# Designing a minibinder against ribosomal protein uS8m

The target is uS8m, a protein of the small subunit of the mitochondrial ribosome, here from saccharomyceta.

Target sequence: MSLVLLSHVCSHLQNTTRARLDQTSIPSTRQLLLISLLLQSSGLISSVTRGNTEGPDETYTPTTQANIATRRLWLGLKYYDNQPVMSRLQMVSKPTKRVFMGVTGLKELVMGRDTEYIKGLGPGEVLVMSTDRGIMEAREAVQRLMGGQLLCRVS

The site includes a helical stretch from R30 to S41, a strand carrying V48, T49 and R50, and a loop around Y60. R133 and R144 lie at its edge. The binder has 91 residues and meets this surface mainly with its N-terminal loop and first two helices.

Starting binder: HDDDELSREILERLVEQVSNAPNPDLFFAYLEILIEYLLEIFENRDSSSPEFRREIRERLEAFWEQVEREFGGDPEFESLRRAYRKLMKVL

All structures and binding effects here come from computation, not measurement.

## 1. A29G/E40I

One would expect A29G/E40I to bind more tightly than the starting design. Binder E40, on helix 2, forms a salt bridge with target R30 and rests against target L34. Isoleucine gives up the charge and packs against both, plausibly suiting the leucine and the arginine's hydrocarbon stem. Binder position 29 only grazes target Y60, before and after. Neither swap is tested alone, and both carry forward.

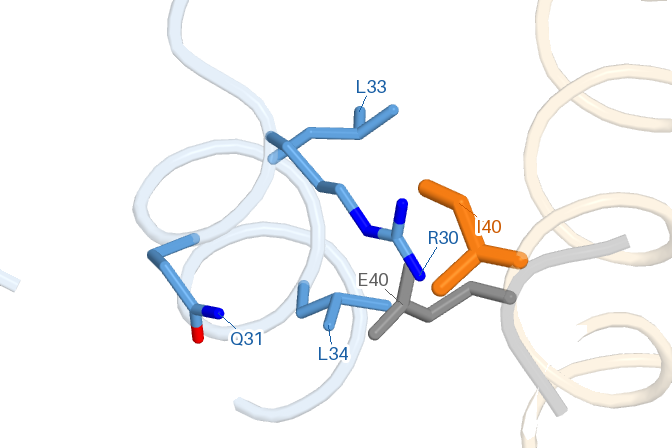
E40I near target R30, L33 and L34, with the old side chain gray, the new one orange and target residues blue. Dashes in these pictures mark polar contacts in a single prediction; the text goes by what most predictions agree on, which may be fewer bonds.

## 2. D2L/E36N

Set against the best design so far, D2L/E36N is predicted to underperform by a wide margin, and its pose is uncertain. Binder D2 has no steady contact, whereas binder E36 pairs with target R50 and touches target L33. Asparagine is shorter and neutral, so losing that salt bridge is the likelier cause.

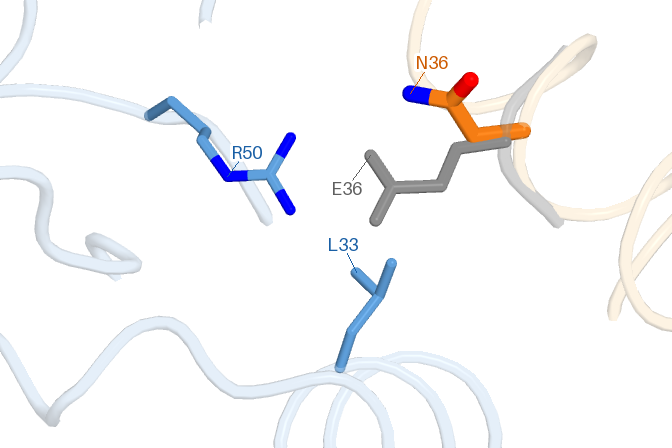
E36N, laid onto the earlier pose, beside target L33 and R50.

## 3. Y30F/E32Q

With Y30F/E32Q, predicted affinity falls far below the best design so far. Binder residue 30 keeps its contact with target T49. Binder E32 makes a salt bridge to target R50 and hydrogen bonds to target Y60 and T63, but glutamine merely lies against Y60. The two side chains are similar in size, which suggests that the charge matters.

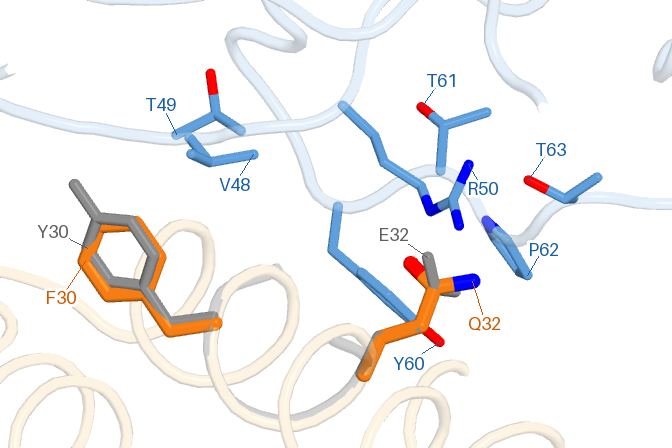
Y30F and E32Q near target T49, R50, Y60 and T63.

## 4. L6F/E32R

Built into the best design so far, L6F/E32R greatly loosens predicted binding and leaves no reliable pose. Binder L6 sits against target L38, M136, E137 and E140, where phenylalanine may be too bulky. Arginine at binder position 32 would face target R50 with a like charge. Either could contribute.

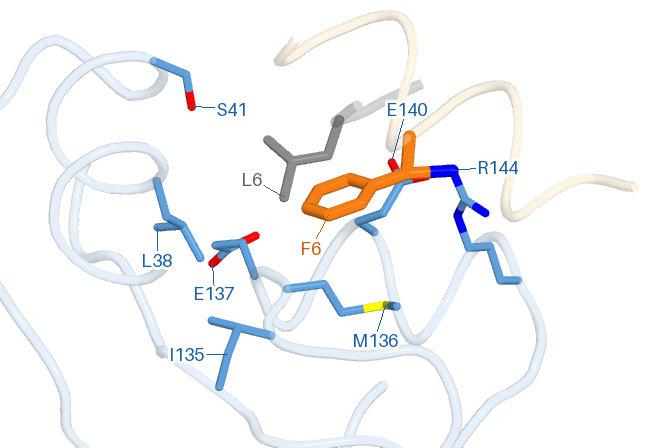
L6F among target L38, M136, E137 and E140.

## 5. E32A/E36Q

One would expect E32A/E36Q to bind far more weakly than the best design so far. It cannot be placed with confidence. Both binder glutamates that pair with target R50 are gone, and alanine also lacks the polar tip that reaches target Y60 and T63. This is consistent with R50 anchoring helix 2.

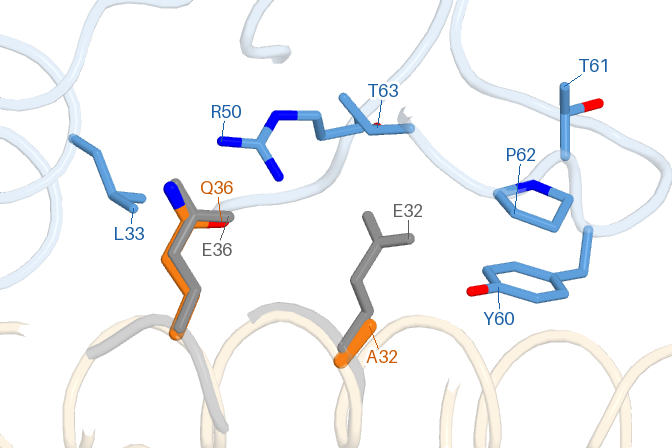
E32A and E36Q, laid onto the earlier pose, near target L33, R50, Y60 and T63.

## 6. E32Q/I40Y

E32Q/I40Y stands far behind the best design so far in predicted binding, again without a dependable pose. Binder position 32 loses its charge, and a large ring replaces binder I40 against target R30 and L34. Every design lacking E32 has fared badly, although each carries a second swap.

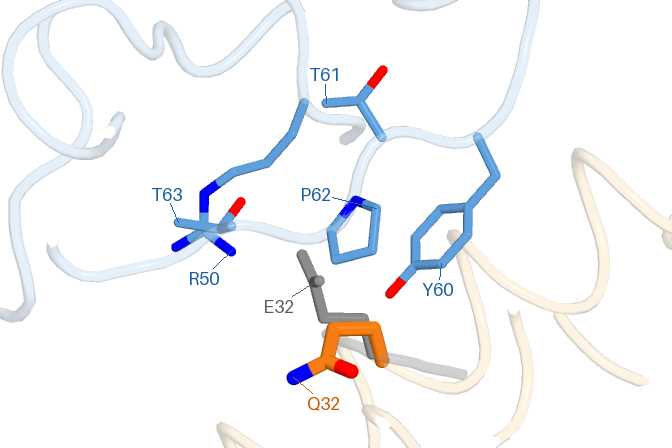
E32Q, laid onto the earlier pose, beside target R50, Y60 and T63.

## 7. D3R

With D3R, predicted affinity stays about level with the best design so far. Binder D3, in the N-terminal loop, has no steady partner, while R3 hydrogen bonds through its backbone to target R144. Elsewhere, contacts with target L37, L38 and S46 drop away, perhaps offsetting the gain. The swap is not kept.

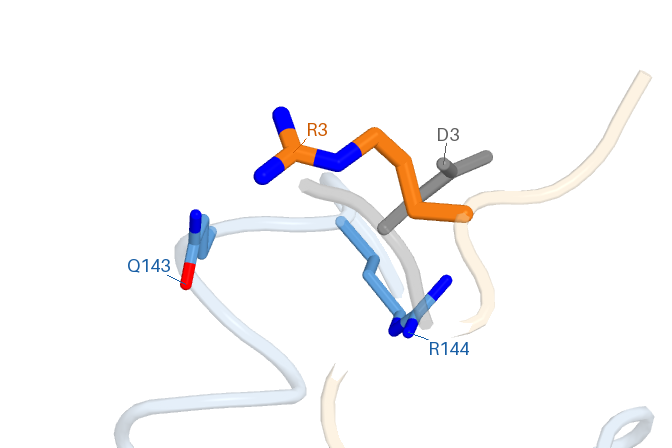
D3R near target Q143 and R144.

## 8. R13M

Introduced into the best design so far, R13M tightens predicted binding. Binder R13, on helix 1, lies against target Q40 and hydrogen bonds to the backbone of target S46. Methionine loses that bond but packs against both Q40 and S41. A flexible, uncharged side chain probably fits this helical surface better. R13M carries forward.

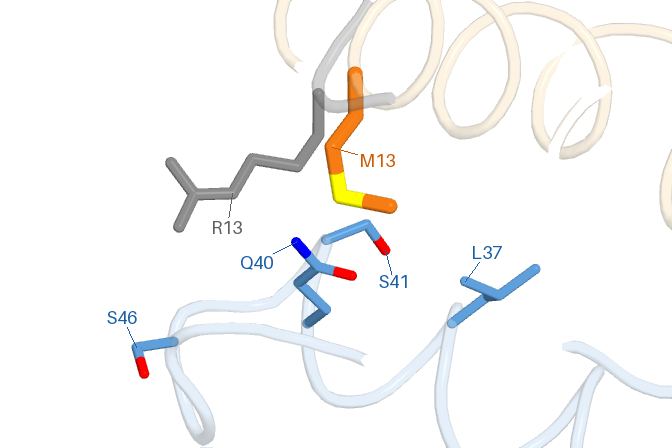
R13M near target Q40, S41 and S46.

## 9. D3R with M13 present

One would expect D3R to bind about as tightly as the updated best design so far. Here binder D3 has a salt bridge to target R133. Arginine puts a like charge near R133, but gains packing and a backbone hydrogen bond with target R144. These effects may cancel, and D3 stays.

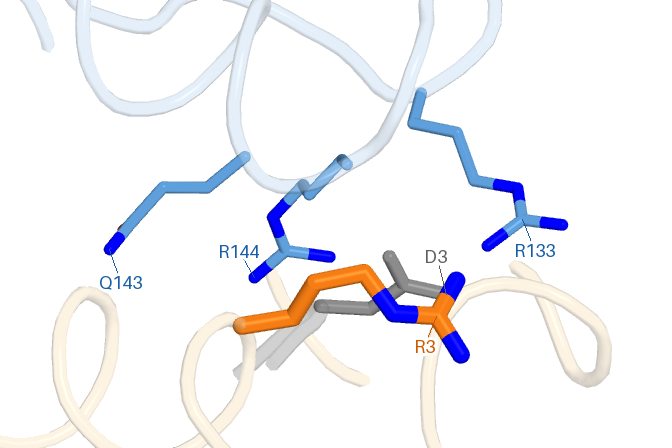
D3R near target R133 and R144, with the old binder laid onto the new pose.

## 10. D4N/E5R

D4N/E5R is predicted to outperform the best design so far. Binder D4 has no steady contact, and E5 only brushes target E140 and Q143. Afterward, binder R5 lies against target R133, and the backbones of binder N4 and L6 hydrogen bond to target R144. The loop seems to settle differently, though neither swap can be credited alone. Both carry forward.

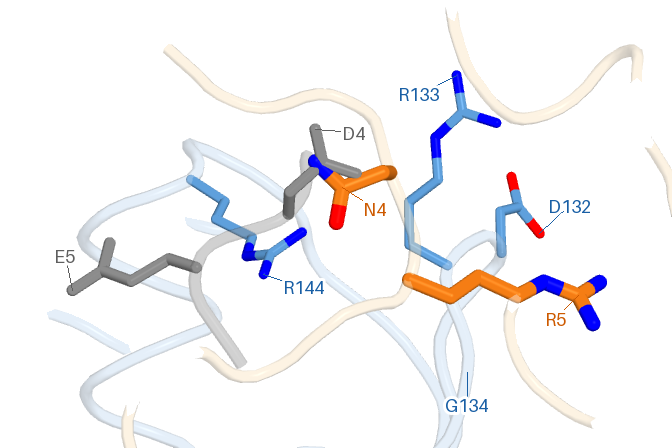
D4N and E5R near target R133 and R144, with the old binder laid onto the new pose.

## 11. D25S/E43D

With D25S/E43D, the predicted affinity of the best design so far is roughly retained. Like aspartate, serine at binder position 25 touches target T59 and Y60 and hydrogen bonds to the Y60 backbone, so charge seems unnecessary there. Binder D43 preserves the salt bridge from E43 to target R30. The N-terminal loop trades its contacts at positions 4 to 6 for others. Neither swap is kept.

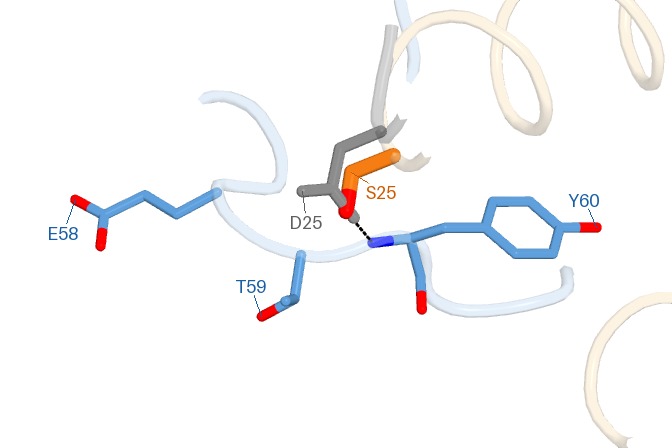
D25S beside target E58, T59 and Y60.

## 12. D2H/I10K

Added to the best design so far, D2H/I10K sharply weakens predicted binding, and no trustworthy pose emerges. Binder D2 hardly reaches target R144, but binder I10 rests on target L37. Lysine would push a charge against that hydrophobic side chain, which is the more plausible problem.

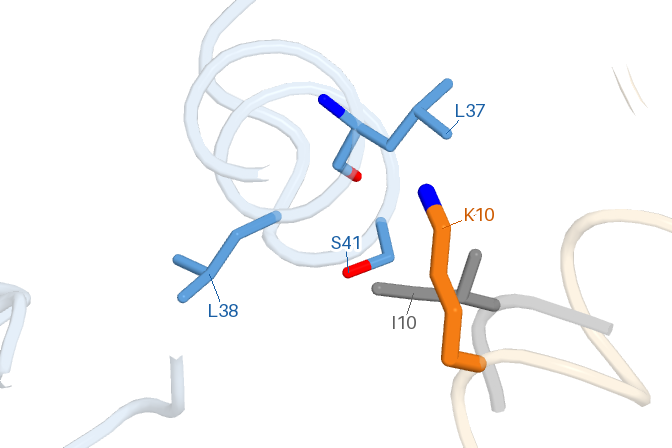
I10K, laid onto the earlier pose, near target L37, L38 and S41.

## 13. S7I/Y37V

One would expect S7I/Y37V to bind more weakly than the best design so far. Binder S7 has no steady contact, and isoleucine only skims target E140 and R144. Binder Y37 covers target L34 and L37, whereas valine touches L33 and L37, leaving L34. The binder loop also loses its hold on target R133 and R144. Reduced coverage of the leucines may explain the decline.

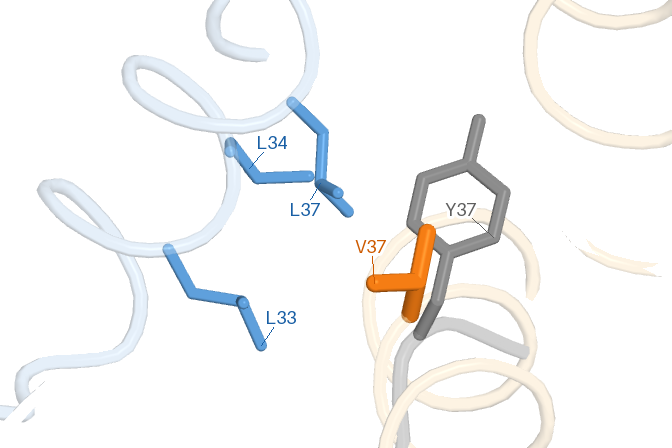
Y37V beside target L33, L34 and L37.

## 14. E43G

E43G roughly matches the best design so far in predicted binding. Glycine removes the salt bridge between binder position 43 and target R30, and nothing replaces it. Since aspartate and glycine are both tolerated, this pairing probably adds little, perhaps because water competes for it. E43 stays.

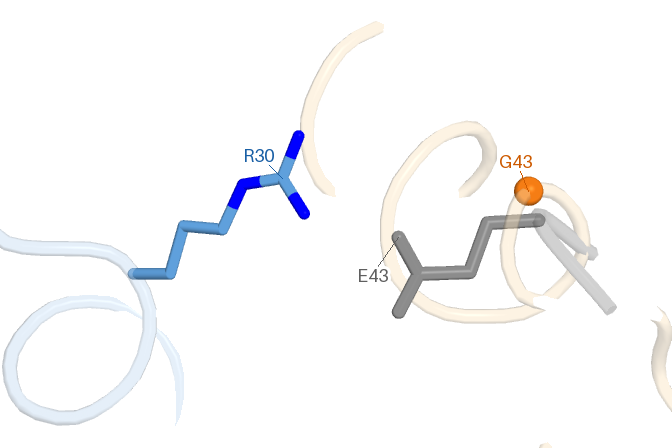
E43G near target R30.

## 15. D2I/I33S

With D2I/I33S, predicted affinity drops steeply from the best design so far. Binder position 2 remains marginal. Binder I33 nestles against target L37, V48 and T49, and serine exchanges all that for a hydrogen bond to target R50. The binder loop's contacts with target R133 and R144 also go. A small polar group probably leaves this hydrophobic patch unfilled, although the D2 swap cannot be excluded.

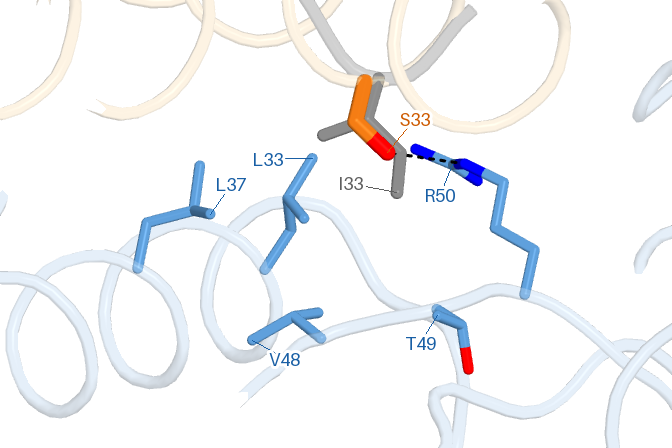
I33S near target L37, V48, T49 and R50.

## 16. L14V

Placed in the best design so far, L14V loosens predicted binding. Binder L14 packs against target L37, which the shorter valine scarcely reaches. The N-terminal loop again loses its contacts with target R133 and R144. This lone swap suggests that hydrophobic character is not enough without reach, and valine is also less suited to a helix.

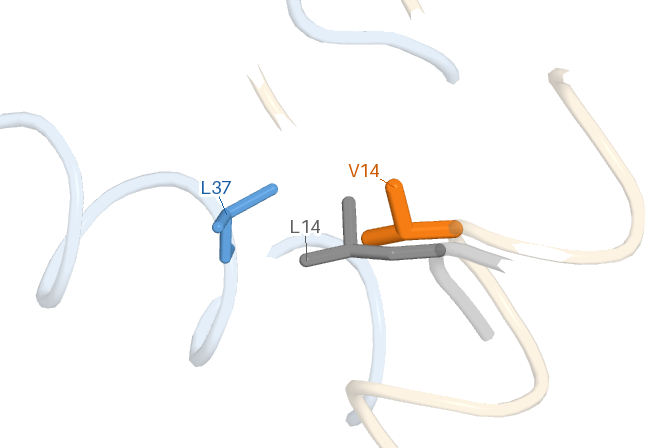
L14V beside target L37.

## 17. S79H

One would expect S79H to bind about as tightly as the best design so far. At binder position 79, on helix 4, serine and histidine both lie against target P62. The ring finds no new partner, and the swap is not kept.

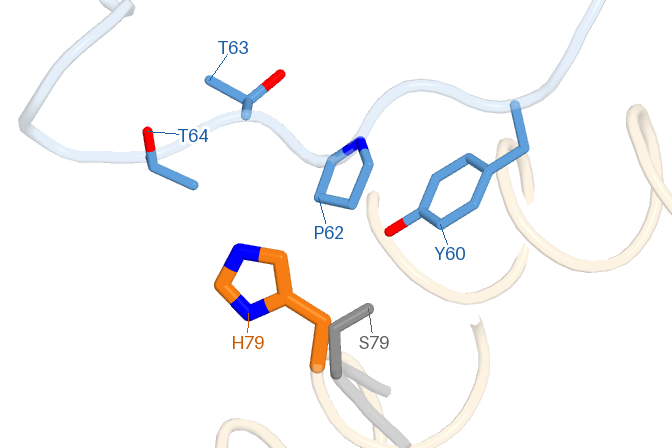
S79H near target Y60, P62 and T63.

## What this target wants from a binder

The best design overall is design 10, carrying D4N/E5R/R13M/A29G/E40I. It has a confidently modelled interface and is predicted to bind far better than the starting design.

Final binder: HDDNRLSREILEMLVEQVSNAPNPDLFFGYLEILIEYLLIIFENRDSSSPEFRREIRERLEAFWEQVEREFGGDPEFESLRRAYRKLMKVL

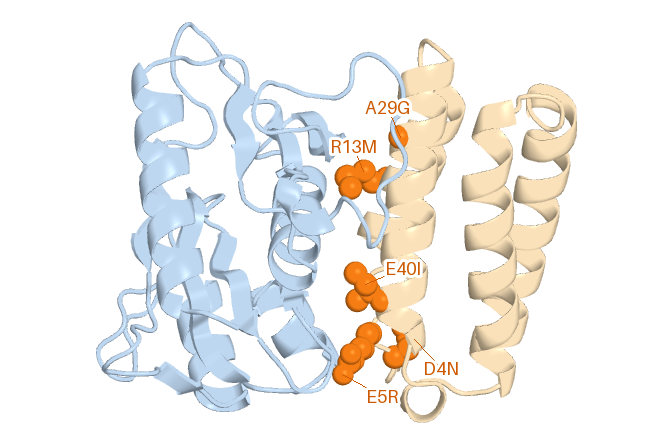
The final complex, with the target pale blue, the binder pale orange and side chains that differ from the start as orange spheres.

The predictions favor hydrophobic cover for target L37 and its neighbors, supplied by binder I10, L14, I33 and Y37. They also favor glutamates at binder positions 32 and 36 facing target R50, with E32 hydrogen bonding to target Y60 and T63 as well. Apart from L14, this evidence comes from paired swaps.

Around that center, the predictions favor methionine at binder position 13, against target Q40 and S41. Isoleucine at 40 with glycine at 29, and asparagine at 4 with arginine at 5, are each favored as pairs. Binder positions 3, 25, 43 and 79 tolerate the alternatives tried.

The predictions argue against neutralizing or reversing the charges facing target R50, and against shorter or polar side chains over target L37. A salt bridge needs judging in its setting: those to target R50 appear central, while those to target R30 appear dispensable.